Substitutions in a minibinder against Brachyspira CinA

The starting design is a 63-residue minibinder with this sequence: RNEIAAGVVIEYDKDENGQPIITAYLFRFDENDSFVTFQEETYIGDDAQAQLDDLLEEFKALQ

Its target is the competence damaged protein CinA from Brachyspira, or possibly one domain of it: MDRIKVKSQNVVKLLIEKKLKITSAESCTGGLFSSYITSVSGSSECFEGSFVTYSNRIKNKMIGVKEETLLKYGAVSEECVLEMAENSKKIMNSDISIAISGIAGPNGGTEDKPVGLVFVCIAAENYIKAYKNIFYGDRDNIRELSVLFALDLVENYIQNL

The two are predicted to dock like this:
């Protein structure tokens, strides 16, 4: 069985048991986090929709990431994922939001922002934290590890309530 | 034994005097897809970023 699918099943079960709603704002993962959530039967009880904000213009237009944030820090930054998570949570009126922005490669990296750099943010009631990660592997590995890391954040958050 | 990492989580903080604290968690996922930290490094002070950069280069080269 797909390892991420098993993790997703556990996370969705916890969300439903706690009566929590989740959304996401995804960039480099292209909807993969939401795809894994919706792959679980019954996920409509905790998930209504999410955002795939692949370009800077759409991050601004769709979920209100500030142009100043994008110009000053770039899309792959702590500052950007904090806004992505906060704004998507507010728009969707969810209990939890996951934001993911990074460089899945094989191209697009720089010395300061290498391929594999992925920021993941979890936002919830009175709680928000962003994580800077360097994930190793090819493009598919980096996208999958981002999703697995995000699912683990959600699981840990719920278990510590 | 060789340590193959899925990635590095990096946390930035400051002490009571405003000095940078950088903690790097080298992790893998176990057979249950649980996040398992197998090495943790903490760097404090003006050289913390340089020490982190050296760590990241070391583990990049092992991949």
């Amino acid at each position: 069985m797909d390892r991420i699918k098993v993790k997703s099943q556990n996370v969705v079960k916890l969300l439903i048991e706690k009566k929590l709603k989740i959304t996401s704002a995804e960039s480099c993962t292209g909807g993969l986090f939401s795809s894994y959530i919706t792959s679980v039967s019954g996920s409509s009880e905790c998930f209504e929709g999410s955002f795939v904000t692949y370009s800077n213009r759409i991050k601004n237009k769709m979920i209100g990431v500030k142009e100043e944030t994008l110009l000053k820090y770039g899309a792959v930054s702590e500052e950007c994922v904090l806004e992505m998570a906060e704004n998507s949570k507010k728009i969707m009126n969810s209990d939890i939001s996951i934001a993911i922005s990074g460089i899945a490669g094989p191209n697009g990296g720089t010395e300061d922002k290498p391929v594999g750099l992925v920021f993941v943010c979890i936002a919830a009631e009175n709680y928000i934290k962003a994580y800077k990660n360097i994930f190793y592997g090819d493009r598919d590995n980096i996208r999958e590890l981002s999703v697995l890391f995000a699912l683990d954040l959600v699981e840990n958050y719920i278990q510590n309530l | 034994r060789n340590e193959i990492a899925a990635g590095v989580v990096i946390e930035y903080d400051k002490d009571e005097n405003g000095q940078p604290i950088i903690t790097a968690y080298l992790f893998r996922f176990d057979e249950n897809d649980s996040f398992v930290t197998f090495q943790e490094e903490t760097y404090i002070g003006d050289d913390a970023q340089a020490q982190l950069d050296d760590l990241l280069e070391e583990f990049k080269a092992l991949q």

Every complex described here is a computed model, and every binding outcome is a prediction drawn from such models, not a measurement.

The binder's first strand lies along a strand of the target, with backbone hydrogen bonds from binder A6, V8 and I10 to target Y136, I134 and K132, respectively. On the same binder strand, V9 rests against target F149, E11 forms a salt bridge with target K129, and Y12 hydrogen-bonds to target K132. From the second and third strands, binder F27 meets target F135, while F29 and F35 cover a helical patch made of target L145, L148 and F149. Binder D33 pairs with target R3, and binder A5, F59 and Q63 gather around target Y136. All substitutions are in the binder, and the starting design is the first running best.

1. Problem: After D30→G, is the binder predicted to bind the target more or less avidly? Solution: Apparently neither; computed binding looks unchanged. D30, on the second strand, only grazes target R3, so there may be little to lose by removing its side chain. The mutant cannot be placed reliably on the target, which leaves that explanation tentative. D30 stays.

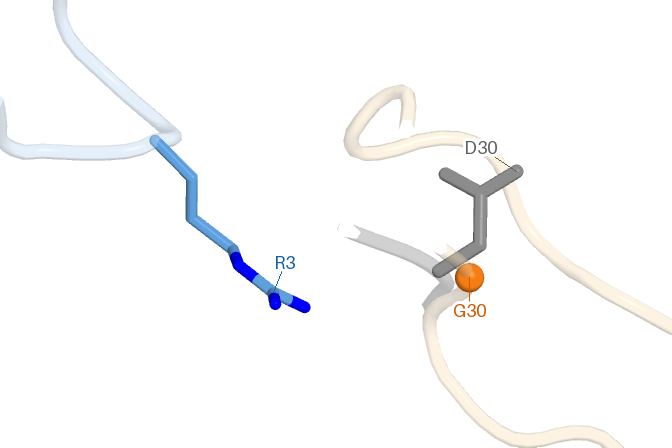
The D30→G site beside target R3, with the old side chain in gray, the new residue in orange and the target's residues in blue. Here and below, any dashes link polar atoms that lie close in one sampled model; a bond that most other predictions lack is treated as absent in the text.

2. Problem: Is the design expected to be a worse binder after I10→Y than the running best is? Solution: Yes, it is predicted to bind worse. I10, on the first strand, both hydrogen-bonds to the backbone of target K132 and packs against that residue. The mutant's position is too uncertain to read new contacts, but a large aromatic ring may suit this strand pairing less well than a compact, β-branched isoleucine. I10 is retained.

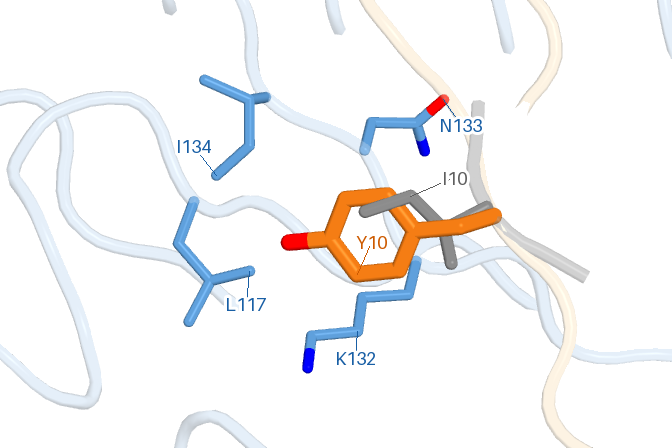
I10→Y with target L117, K132, N133 and I134.

3. Problem: If V8→N were the only difference from the running best, would predicted binding remain the same? Solution: No, it would decrease. V8 sits in the middle of the paired strand, bonded to the backbone of target I134 and leaning on target Y136. No dependable model of the mutant complex emerges. Asparagine lacks valine's β-branch and is less inclined to form a strand, which plausibly loosens the pairing. V8 stays.

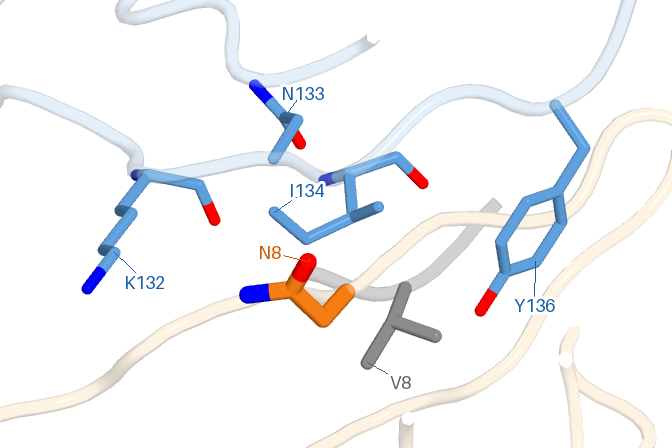
V8→N, with the mutant laid onto the earlier design's pose, beside target K132, N133, I134 and Y136.

4. Problem: Is the F29→L mutant modelled as a poorer binder than the running best? Solution: No, it is predicted to be a better one. On the second strand, F29 touches target L145, L148 and F149, whereas leucine keeps only L145 and L148. Nearby, binder S34 gains a hydrogen bond to target K7, and binder F35 gains packing against target F135 and L148. The smaller hydrophobic side chain may let the third strand settle closer. F29→L is carried forward.

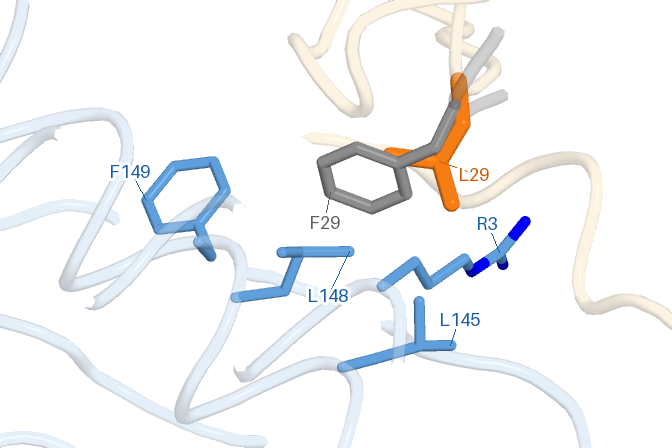
F29→L with target R3, L145, L148 and F149.

5. Problem: Would Y12→A strengthen the binder's modelled grip on the target? Solution: No, predicted binding stays roughly where it was. Y12, on the first strand, lies against target K132 and hydrogen-bonds to it. Alanine makes no lasting contact, and binder L29 also loses touch with target L148. The tyrosine's interactions seem to add little, perhaps because water can satisfy a flexible lysine equally well. The running best keeps Y12.

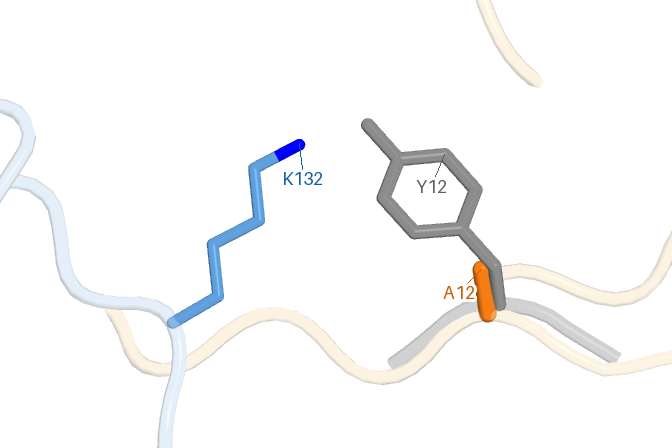
Y12→A beside target K132.

6. Problem: After V9→L, is the binder expected to bind more or less avidly? Solution: Far more avidly, the prediction suggests. Valine at this first-strand position contacts target F149, while leucine lies against target Y131 instead. Binder F35 gives up its contact with target F135. Leucine's extra reach probably lets it bury hydrophobic surface against the tyrosine ring, although the exchange of contacts alone does not explain so large a gain. V9→L joins the running best.

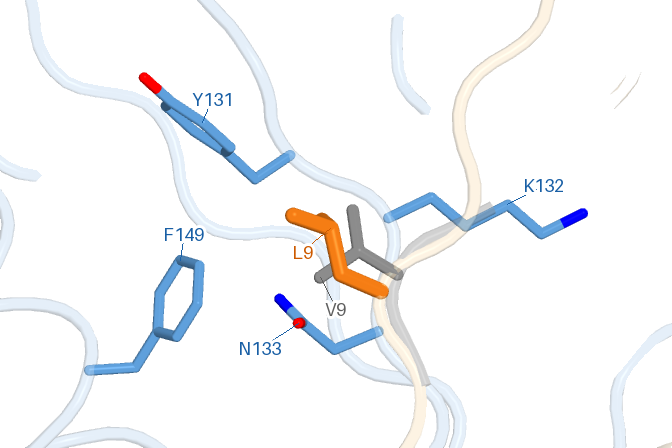
V9→L with target Y131, K132, N133 and F149.

7. Problem: Is the design predicted to be a worse binder after E11→R? Solution: Yes, its computed binding is worse. In the running best, E11 on the first strand only brushes target K129, but their charges are complementary. Arginine puts a positive charge close to that lysine, and repulsion is the likely cost. Even a marginal contact can restrict which charge a position accepts. E11 stays.

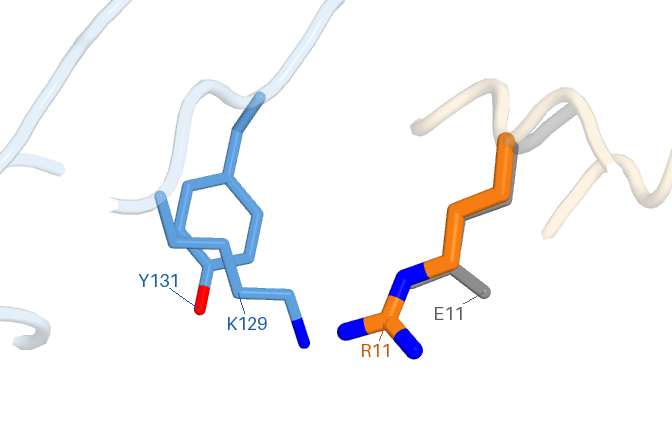
E11→R with target K129 and Y131.

8. Problem: If A6→M were the only change to the running best, would computed binding remain the same? Solution: No, it is predicted to fall sharply. Like alanine, methionine at this first-strand position bonds to the backbone of target Y136 and touches target L145. Binder F35, however, loses its own contact with L145. The space seems to fit a methyl group, and a long side chain may crowd the neighboring packing. A6 is retained.

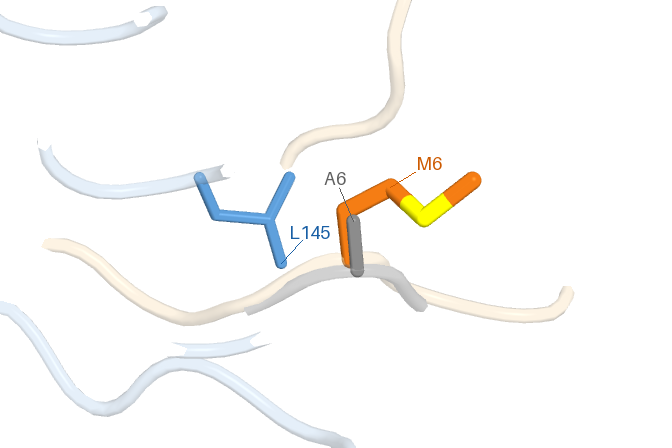
A6→M beside target L145.

9. Problem: Is the L9→F mutant expected to be a poorer binder than the running best? Solution: Yes, it is modelled as a poorer binder. Both side chains rest on target Y131, so the contacts do not explain the loss. The larger, stiffer ring may be harder to accommodate in this particular version of the interface. L9 stays.

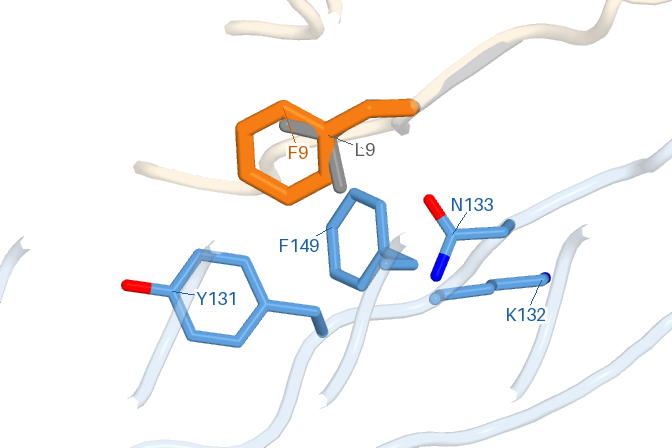
L9→F with target Y131, K132, N133 and F149.

10. Problem: Would L9→D strengthen the predicted grip on the target? Solution: No, it weakens the modelled grip. Leucine's packing against target Y131 gives way to glancing contacts with target Y131, K132 and N133. Aspartate is short, charged and costly to strip of water, so it probably cannot replace a hydrophobic side chain against the ring. The running best keeps L9.

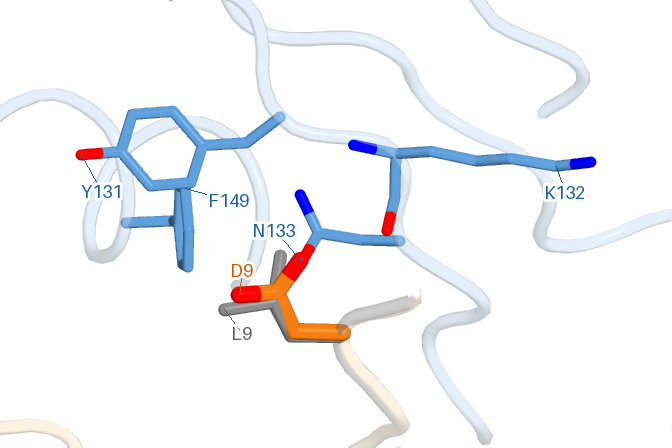
L9→D with target Y131, K132, N133 and F149.

11. Problem: After F35→R, does the modelled binder bind more or less avidly? Solution: Far less avidly, by prediction. From the third strand, F35 nestles among target L145, L148, F149 and D152. Arginine keeps the packing with F149 only, and forms a salt bridge with D152. Elsewhere, binder L9 gains contact with target F149 and binder E31 gains a backbone hydrogen bond to target R3, while binder D33 loses its salt bridge to R3. The new interactions apparently cannot repay the loss of a ring covering the hydrophobic patch. F35 stays.

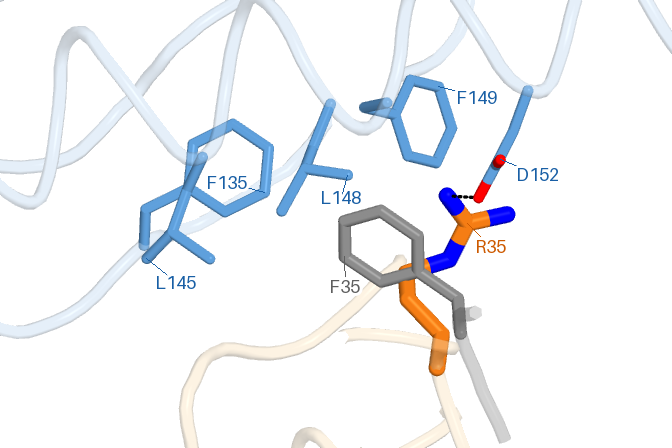
F35→R with target F135, L145, L148, F149 and D152.

12. Problem: Is the design computed to be a worse binder after F27→Q than the running best is? Solution: No, it is predicted to bind better. F27, on the second strand, presses against target F135, whereas glutamine only skims target N133 and F149. Binder F35 now takes up the contact with F135 and trades its packing against target D152 for a backbone hydrogen bond, while binder L29 loses target L145. Removing one ring may give the other room for a better position. F27→Q is carried forward.

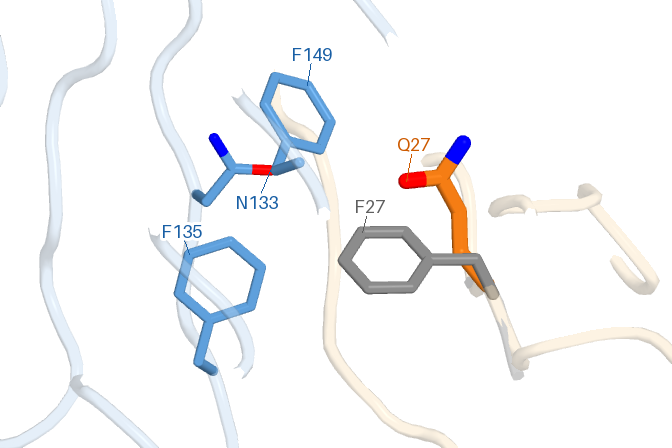
F27→Q with target N133, F135 and F149.

13. Problem: If F59→E were the only difference from the running best, would predicted binding remain the same? Solution: No, it would increase. Position 59 is on the binder's helix, and both residues lie against target Y136. Binder L29 regains its contact with target L145. Glutamate may suit a partly exposed site, with its methylene groups on the ring and its charge toward water, but the contacts offer no clear cause. F59→E joins the running best.

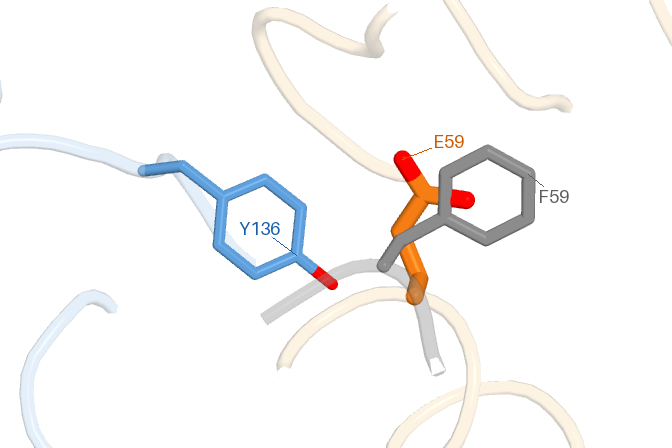
F59→E beside target Y136.

14. Problem: With Q27 and E59 now in the binder, is the L9→F mutant predicted to be a poorer binder than the running best? Solution: No, it is modelled as an equivalent binder. Leucine and phenylalanine again both meet target Y131. The penalty seen in mutant 9 therefore seems to depend on the surrounding residues, though the effects of F27→Q and F59→E cannot be separated here. L9 is retained.

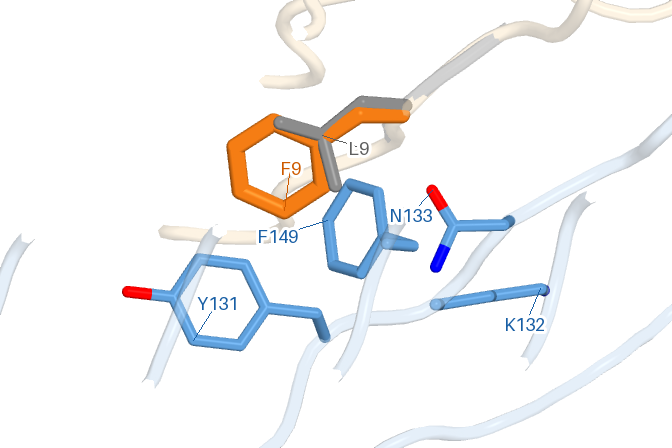
L9→F with target Y131, K132, N133 and F149.

15. Problem: Would L29→M strengthen the binder's computed grip? Solution: No, predicted binding stays about where it was. Methionine reaches target L145 and L148 from the second strand just as leucine does. The two are hydrophobic and similar in volume, which probably makes them interchangeable against this helix. L29 stays.

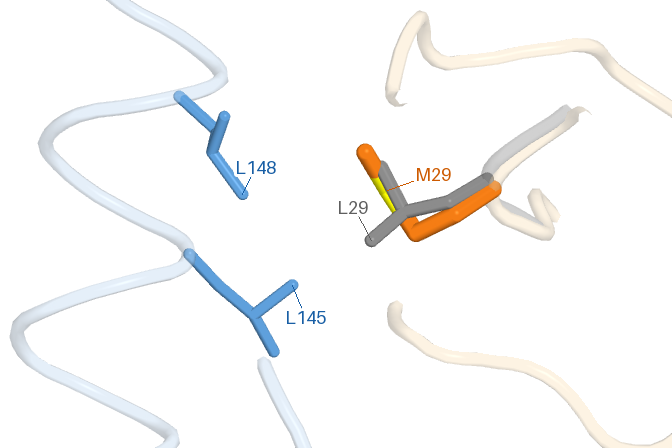
L29→M with target L145 and L148.

16. Problem: After I10→K, is the binder predicted to bind more or less avidly? Solution: Much less avidly, the model suggests. Lysine preserves the backbone hydrogen bond and the packing with target K132, and even reaches target I134, but it brings its positive charge close to that of K132. Farther along the strand, binder E11 loses its salt bridge to target K129, and binder Y12 loses its hydrogen bond to K132. Repulsion probably unsettles this end of the pairing. I10 is retained.

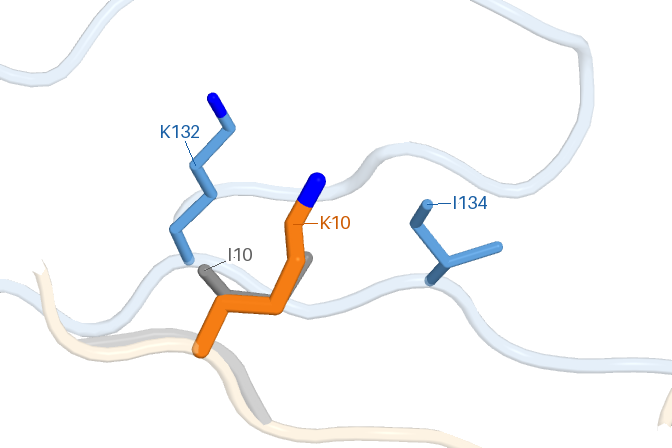
I10→K with target K132 and I134.

17. Problem: Is the design expected to be a worse binder after V8→T? Solution: No, it is predicted to bind about the same. Threonine keeps the backbone bond to target I134 and the packing against target Y136. It adds a hydrogen bond to Y136, which binder K60 now touches as well. Unlike asparagine, threonine shares valine's β-branched shape, which may be why it is tolerated, and its new bond may only replace one made with water. V8 stays.

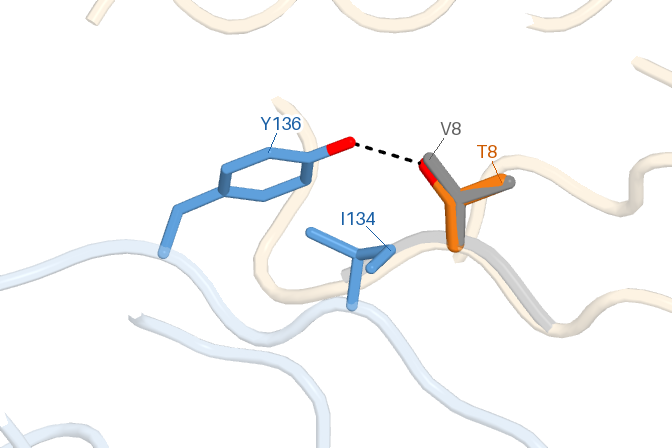
V8→T with target I134 and Y136.

The best design overall is mutant 13, which carries V9→L, F27→Q, F29→L and F59→E. Its interface is modelled with confidence, and it is predicted to bind far better than the starting design.

Its sequence is: RNEIAAGVLIEYDKDENGQPIITAYLQRLDENDSFVTFQEETYIGDDAQAQLDDLLEEEKALQ

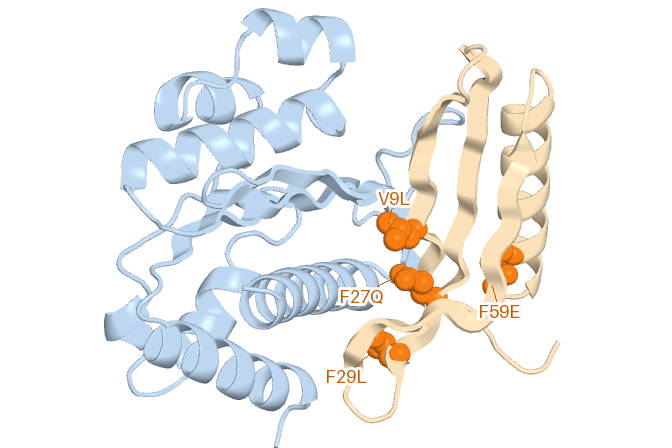
The whole final complex, with the target in pale blue, the binder in pale orange and the side chains that differ from the start as orange spheres.

For this target, the predictions favor a binder strand that pairs through positions 6, 8 and 10 with target Y136, I134 and K132. They prefer a small alanine at 6, a β-branched valine or threonine at 8, and isoleucine at 10, with leucine at 9 reaching target Y131 and glutamate at 11 facing target K129. The tyrosine at 12 appears dispensable.

Over target F135, L145, L148 and F149, they favor phenylalanine at binder position 35 with less bulky neighbors: leucine or methionine at 29, and glutamine at 27. Beside target Y136, glutamate at 59 is preferred to phenylalanine. The changes to avoid, by these predictions, are a long side chain at 6, asparagine at 8, tyrosine at 10, a charge in place of hydrophobic packing at 9 or 35, and a positive charge at 10 or 11 next to the target's lysines.